# Mutational analysis of a nanobody designed against a TfoX N-terminal domain

The target is a TfoX N-terminal domain-containing protein from Alphaproteobacteria.

Target sequence: MAQHNEFAEHAHDMLAAVGAPFDSGTHLRRMCGGQGIFCDGVMFALIADDMLYMKVDAETKQDFLDAGGLPFTYERSGKPREMSYVSLPDDANEDVDALRPWAHKALAVTNRAQARKPARKESRKR

Starting nanobody, numbered sequentially along the chain: EVQLVESGGGLVQTGGSLRLSCTASGSISVFYSMGWYRQVPGTQYELVAGIMSNGRTEYEDSVKGRFTISRDNAKNTLYLQMNSLKPEDTGMYYCAGRFFPDFEESWGQGTQVTVSS

This is the structural model for those sequences.
Amino acid sequence: MAQHNEFAEHAHDMLAAVGAPFDSGTHLRRMCGGQGIFCDGVMFALIADDMLYMKVDAETKQDFLDAGGLPFTYERSGKPREMSYVSLPDDANEDVDALRPWAHKALAVTNRAQARKPARKESRKR
Amino acid sequence: EVQLVESGGGLVQTGGSLRLSCTASGSISVFYSMGWYRQVPGTQYELVAGIMSNGRTEYEDSVKGRFTISRDNAKNTLYLQMNSLKPEDTGMYYCAGRFFPDFEESWGQGTQVTVSS
């Protein structure tokens, strides 16, 4: 089963406290390199090195950056790459009211992405 | 789209060993990470072992010291060496690769591992 992680448990509890749809649809999945945070089966946030990152797109990224968030970066094929994820402002990790608008922005990104995604052939549910 | 095909599962007694292979239809270097996941029907998928593009590995606590993940980029193949098998290791094992740290993944169809007492 998943290894105990106080940061991840706290993040999960905070998101549940935001309210619908996070209160019933949010779950964590351990993945290589961190943990994914899913709402109703769609990943909207990730945890790496005890940092919570939210999914962003062209509509939301600058808001996160302006608030002091840092882009998630990784290496692929020997080259650094940025992902469409940006860390939360510090106060949002401890204050549900501060977290709520950021969590909803991230979920909205996933909803816009799902609306543009062509149908894919899948052999099973993940 | 890169297709993944697992092999090497089967029936083995407690204490035995199996080596799972996952062969890709294209280069596995396109993945940010790859991993072996397992599922007992009716449960969530559980990451058993993972390897990142930079070579870093991760293991579920219950398999540390018993399982070893490795890859051969030239053969586009991911491996899981499973030693000292226990009945609780029984399940369907899937190879999966993730292109980015989000959720876009390629999954195989799975290979059954059954460990008898």

All structures and binding changes are computed rather than measured, and reflect a prediction of each variant's interface.

## Round 1. Positions 50, 100 and 102

The binder receives aspartate in place of Gly50 in CDR2, with leucine in place of Phe100 and serine in place of Asp102 in CDR3. Gly50 grazes target Cys32, Phe100 rests on target Tyr74 and Met83, and Asp102 forms a salt bridge with target Lys55.

For the binder carrying these mutations, the predicted association is disfavored relative to the starting design, which remains the current lead. The variant cannot be placed reliably on the target. Loss of the charge pair or crowding near target Cys32 could contribute.

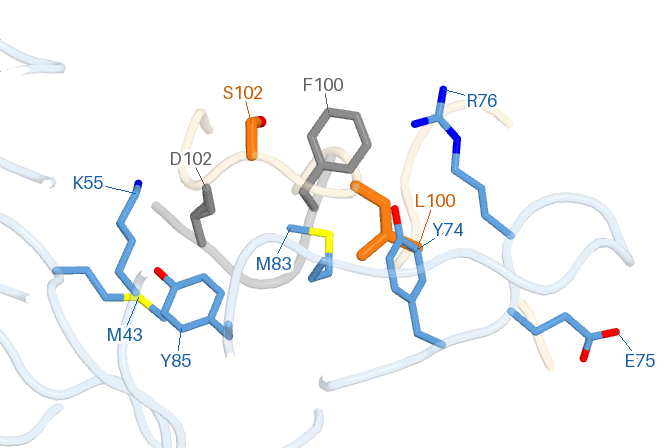
Leucine in place of Phe100 and serine in place of Asp102, overlaid on the earlier pose near target Lys55, Tyr74 and Met83, with old side chains gray, new ones orange and target residues blue. Dashes in these pictures mark polar contacts in a single prediction; the text counts only contacts that most of the models share.

## Round 2. Positions 32, 58 and 99

This round puts arginine in place of Tyr32 (CDR1), glutamine in place of Glu58 (CDR2) and tyrosine in place of Phe99 (CDR3). Tyr32 lies against target Tyr74, Glu58 hydrogen-bonds to the backbone of target Gly33, and Phe99 skims target Arg76.

Together, the mutations weaken predicted binding and are dropped. No dependable pose emerges, although a more positive binder may be a poor match for this arginine-rich site.

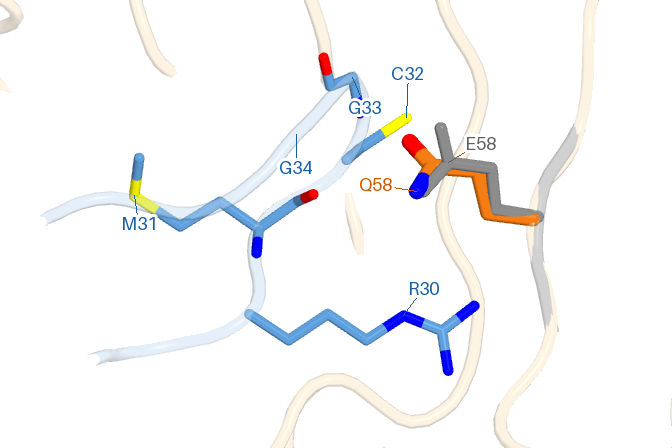
Glutamine in place of Glu58, overlaid on the earlier pose near target Arg30, Cys32 and Gly33.

## Round 3. Positions 32 and 105

Leucine in place of Tyr32 is paired with valine in place of Glu105 in CDR3. Tyr32 contacts target Tyr74, and Glu105 forms a salt bridge with target Arg29.

What this variant does to modelled binding is reduce it, so the current lead stands. Its placement is uncertain. Valine cannot form the salt bridge, but this round alone does not separate the two mutations.

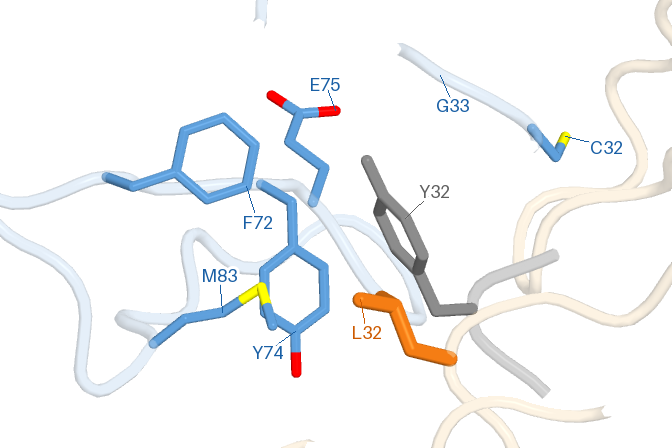
Leucine in place of Tyr32, near target Phe72, Tyr74 and Met83.

## Round 4. Position 32

Leucine in place of Tyr32, the neighbor of target Tyr74, is now tested alone.

Introduced into the current lead, it produces a large gain in predicted binding and is carried forward. The pose shifts, and Leu32 nestles against target Tyr74, Arg76 and Met83, with a backbone hydrogen bond to Tyr74. Binder Ser29 gains a backbone hydrogen bond to target Arg76 and binder Glu58 a salt bridge with target Arg30, while some contacts with target Cys32 and Gly33 disappear. The smaller nonpolar side chain probably lets CDR1 settle more closely. The result also implicates Val105 in the preceding loss.

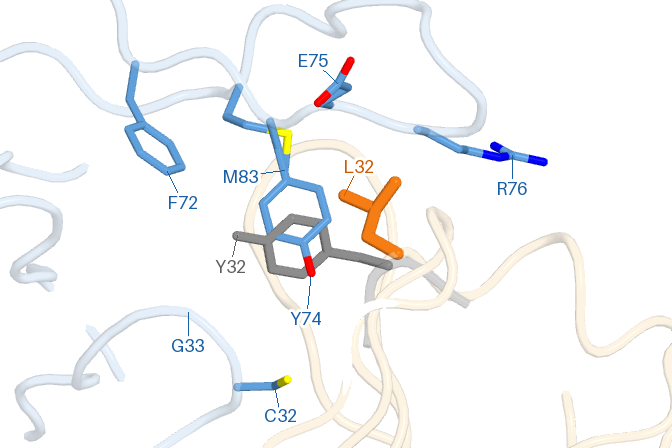
Leucine in place of Tyr32, near target Tyr74, Arg76 and Met83.

## Round 5. Positions 29, 32 and 101

The variant has aspartate in place of Ser29, valine in place of Leu32 and tryptophan in place of Pro101. The two CDR1 residues make backbone hydrogen bonds to target Arg76 and Tyr74, respectively, and Pro101 in CDR3 bonds main chain to main chain with target Ser84.

The thing to know about this combination is that it greatly weakens the predicted interaction, and it is discarded. No reliable pose shows why. Valine may lack leucine's reach, and removing proline may loosen CDR3.

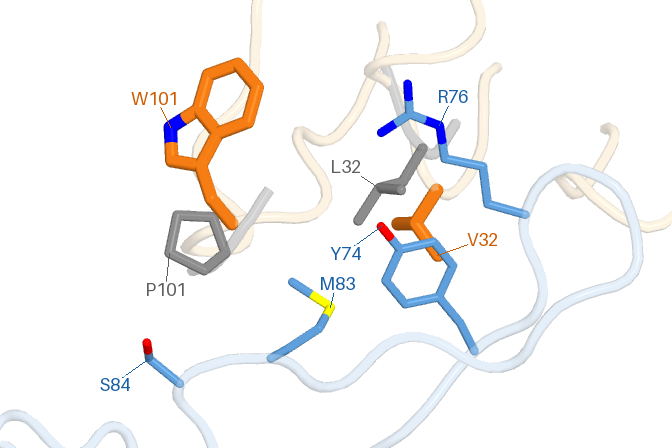
Valine in place of Leu32 and tryptophan in place of Pro101, near target Tyr74, Arg76, Met83 and Ser84.

## Round 6. Positions 99 and 104

CDR3 receives leucine in place of Phe99, which has no stable target contact, and arginine in place of Glu104, which forms a salt bridge with target Lys117.

For the binder carrying both, the computed association is favored over the current lead, which it replaces. Neither new residue engages the target consistently. Binder Asn54 gains a hydrogen bond to target Glu75 and binder Phe100 reaches target Arg76, while binder Ser29 and Leu32 lose their backbone bonds. The salt bridge appears dispensable, but local contacts do not explain the gain.

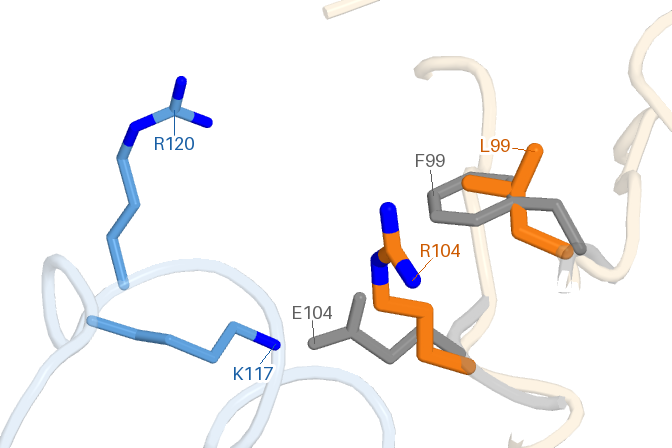
Arginine in place of Glu104 and leucine in place of Phe99, with target Lys117 and Arg120.

## Round 7. Position 105

The only mutation is valine in place of Glu105, which pairs with target Arg29 and leans on target Phe38.

Valine sharply weakens predicted binding and is not kept. Although the complex cannot be modelled with confidence, the agreement with round 3 suggests that the acidic group facing target Arg29 is an anchor that a short nonpolar side chain cannot replace.

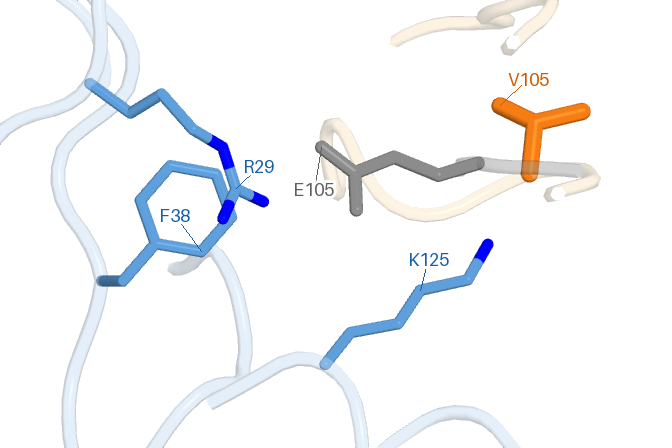
Valine in place of Glu105, overlaid on the earlier pose near target Arg29 and Phe38.

## Round 8. Position 100

This round tests isoleucine in place of Phe100, whose ring lies against target Arg76, Arg81 and Met83.

What the variant does to predicted binding, relative to the current lead, is reduce it, and it is set aside. Ile100 still meets target Arg76 and Met83 but misses Arg81. Some contacts form elsewhere, but binder Leu32 loses its packing against target Arg76 and Met83. In this background, a flat ring may cover the arginine side chains better.

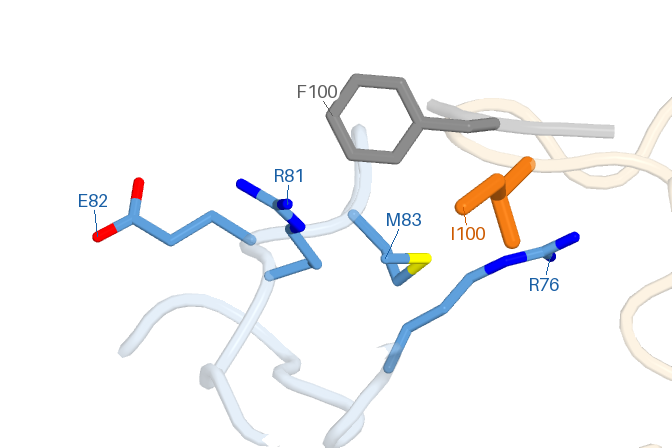
Isoleucine in place of Phe100, near target Arg76, Arg81 and Met83.

## Round 9. Positions 98, 100 and 103

Isoleucine in place of Phe100 returns, with leucine in place of Arg98 and glycine in place of Phe103, all in CDR3. Arg98 contacts target Met31 and sits near the like charge of target Arg29. Phe103 touches a broad hydrophobic patch that includes target Met43, Phe72, Met83 and Tyr85.

Introduced together, the mutations produce a gain in modelled binding, and the variant becomes the current lead. Leu98 lies against target Met31 and Met43, Ile100 meets target Tyr74 and Met83, and Gly103 makes only glancing contact. Binder Ser29 regains its bond to target Arg76, and binder Asp102 adds a backbone bond to target Lys55.

Leucine plausibly relieves repulsion and suits the methionines, while glycine may let the loop resettle. No mutation can be credited alone, and isoleucine's effect may depend on its neighbors.

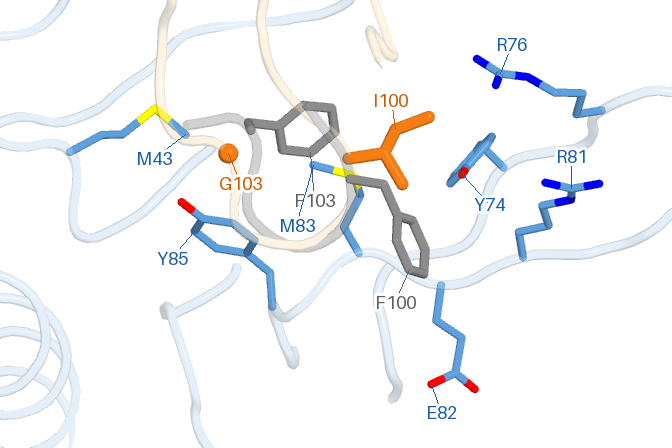
Glycine in place of Phe103 and isoleucine in place of Phe100, near target Met43, Tyr74, Met83 and Tyr85.

## Round 10. Position 29

CDR1 receives leucine in place of Ser29, whose backbone hydrogen-bonds to target Arg76.

The thing to know about this mutation is that it leaves the predicted interaction essentially alone, and the current lead keeps serine. Leu29 makes the same bond, presumably because a main-chain contact asks little of the side chain.

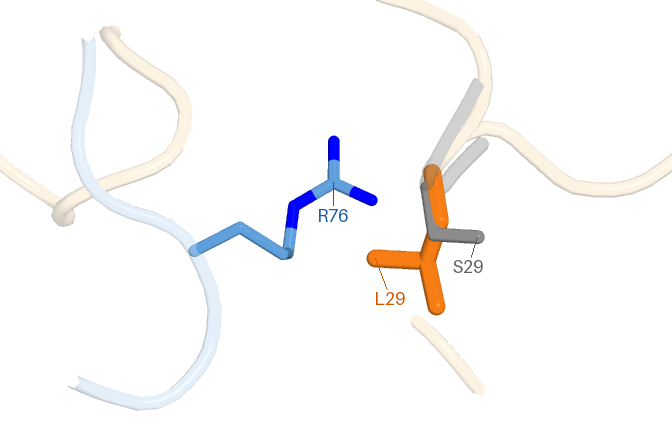
Leucine in place of Ser29, beside target Arg76.

## Round 11. Positions 31, 50 and 104

The variant carries tryptophan in place of Phe31 (CDR1), threonine in place of Gly50 and proline in place of Arg104. Phe31 has no persistent target contact, Gly50 brushes target Cys32, and Arg104 now lies near the positive charge of target Lys117.

For this binder, the predicted association is strongly disfavored relative to the current lead, which is retained. Without a trustworthy pose the cause stays open. Proline may distort CDR3, and, as in round 1, position 50 may have no room for a side chain.

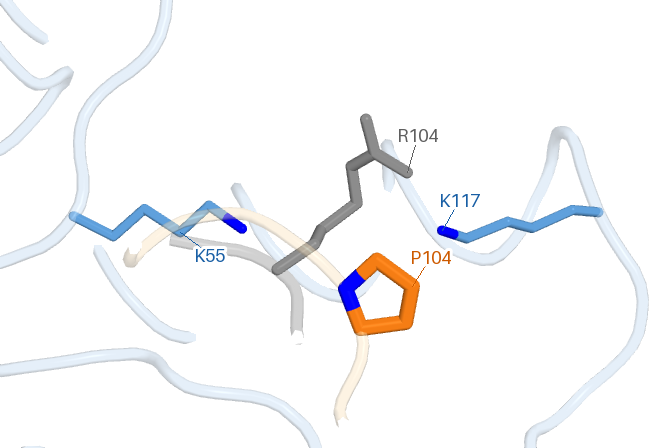
Proline in place of Arg104, with target Lys55 and Lys117.

## Round 12. Positions 32, 102 and 103

This round combines methionine in place of Leu32, tyrosine in place of Asp102 and arginine in place of Gly103. Leu32 rests on target Tyr74 and Met83, Asp102 makes backbone bonds to target Lys55 and Tyr85, and Gly103 skims the hydrophobic patch.

The mutations severely weaken computed binding and are dropped. In a shifted pose, Met32 keeps only target Met83, and Tyr102 meets target Lys117. Arg103 makes a main-chain bond with target Met43 but presses against target Lys55, and binder Pro101 loses its bond to target Ser84. Charge repulsion and added bulk probably displace CDR3.

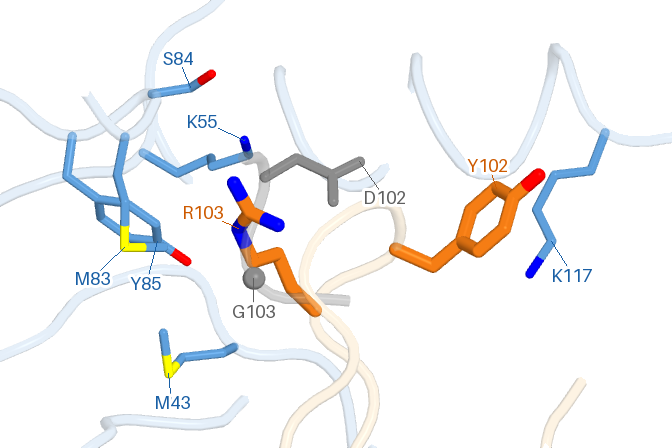
Arginine in place of Gly103 and tyrosine in place of Asp102, near target Met43, Lys55 and Lys117.

## Round 13. Position 32

The binder receives phenylalanine in place of Leu32, which contacts target Tyr74 and Met83.

What this variant does to predicted binding is reduce it, so leucine stays. Phe32 keeps both partners and adds target Phe72, so the contacts do not account for the loss. Together with round 4, the result suggests that an aromatic ring fits here less well than leucine.

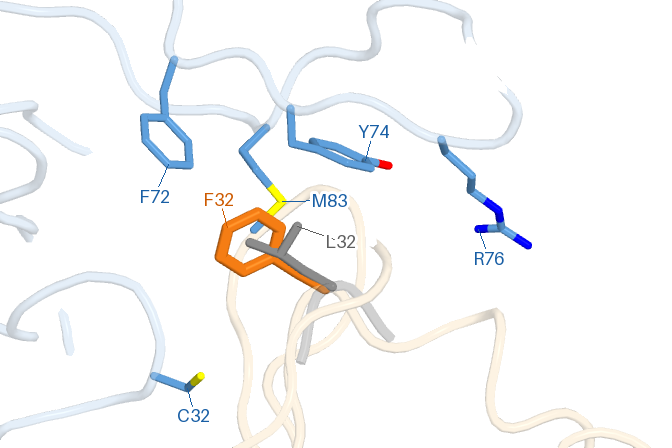
Phenylalanine in place of Leu32, near target Phe72, Tyr74 and Met83.

## Round 14. Positions 29, 99 and 102

The mutations are asparagine in place of Ser29, proline in place of Leu99 and glycine in place of Asp102. Backbone bonds link Ser29 to target Arg76 and Asp102 to target Lys55 and Tyr85, while Leu99 grazes target Met83.

Introduced into the current lead, they produce a large loss in predicted binding and are not adopted. The binder shifts, with Asn29 scarcely reaching target Arg76, Pro99 against target Phe38 and Met43, and Gly102 bonded to target Gln114. The bond from binder Pro101 to target Ser84 again disappears. Proline and glycine both alter backbone preferences and may reshape CDR3.

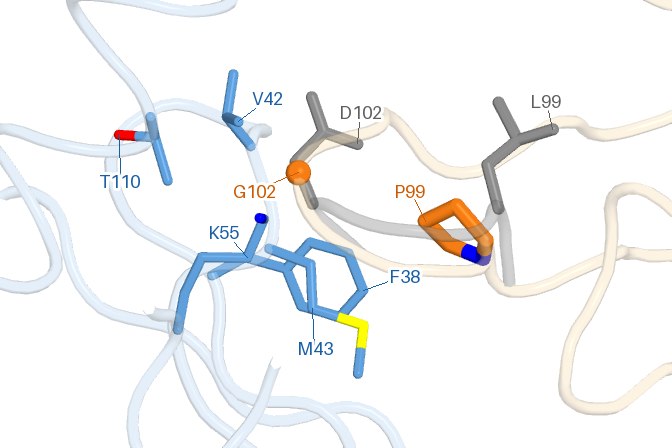
Glycine in place of Asp102 and proline in place of Leu99, with the old binder overlaid on the new pose near target Phe38, Met43 and Lys55.

## Round 15. Position 98

This round tests tryptophan in place of Leu98, which lies against target Met31 and Met43.

The thing to know about tryptophan here is that it greatly weakens the modelled interaction, so the current lead stands. Trp98 touches the same methionines and some hydrogen bonds form elsewhere, but binder Asp102 loses its backbone bond to target Lys55. The bulky ring may push the neighboring loop out of position.

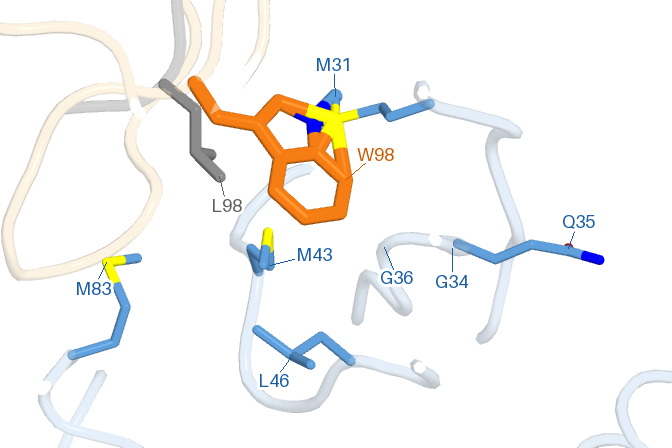
Tryptophan in place of Leu98, near target Met31, Met43 and Leu46.

## Round 16. Position 101

CDR3 receives glutamate in place of Pro101, whose main chain bonds to that of target Ser84.

For the binder carrying glutamate, the predicted association is strongly disfavored relative to the current lead, and proline is kept. Glu101 loses that bond and only brushes target Lys55, while binder Asp102 loses its bond to target Tyr85. Proline's rigid ring probably holds the backbone in a bonding geometry, which also fits round 5.

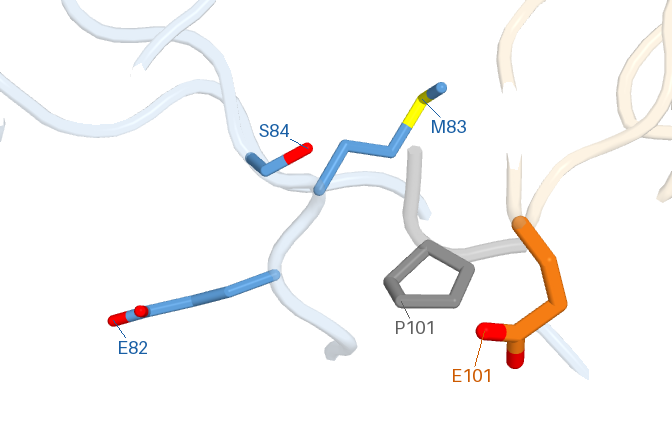
Glutamate in place of Pro101, near target Glu82, Met83 and Ser84.

## Final design and target preferences

The best design is that of round 9, which differs from the start by Leu32, Leu98, Leu99, Ile100, Gly103 and Arg104. Its interface is confidently modelled, and its predicted binding is far better than that of the starting design.

Final sequence: EVQLVESGGGLVQTGGSLRLSCTASGSISVFLSMGWYRQVPGTQYELVAGIMSNGRTEYEDSVKGRFTISRDNAKNTLYLQMNSLKPEDTGMYYCAGLLIPDGRESWGQGTQVTVSS

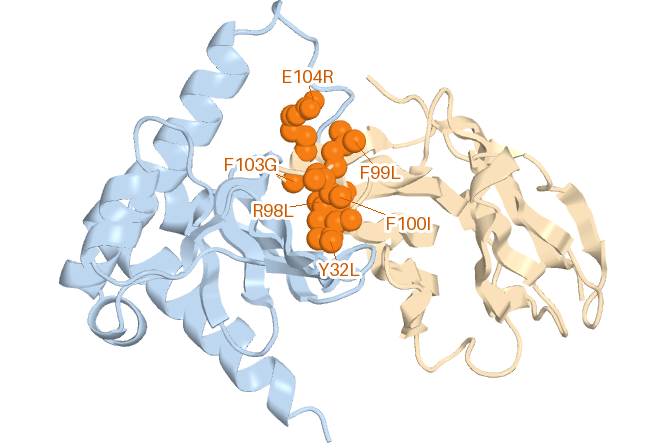
The final complex, with the target pale blue, the binder pale orange and side chains that differ from the start as orange spheres.

The predictions favor medium-sized aliphatic side chains on the target's hydrophobic surface: binder Leu32 against target Tyr74 and Met83, and binder Leu98 against target Met31 and Met43. Binder position 100 also supplies hydrophobic contact, although isoleucine appears in an improved design only alongside Leu98 and Gly103.

Among polar contacts, they favor an acidic residue at binder position 105 facing target Arg29. Binder Glu58 similarly pairs with target Arg30, but is never tested alone. Proline is favored at binder position 101, where it appears to support CDR3's backbone bonds to target Ser84 and Tyr85. Binder position 29 accepts serine or leucine.

The predictions disfavor aromatic rings at binder position 32, tryptophan at 98, glutamate at 101 and valine at 105. With less certainty, because the evidence comes from combined mutations, they also argue against enlarging binder Gly50, replacing binder Asp102 or placing a positive charge beside target Lys55.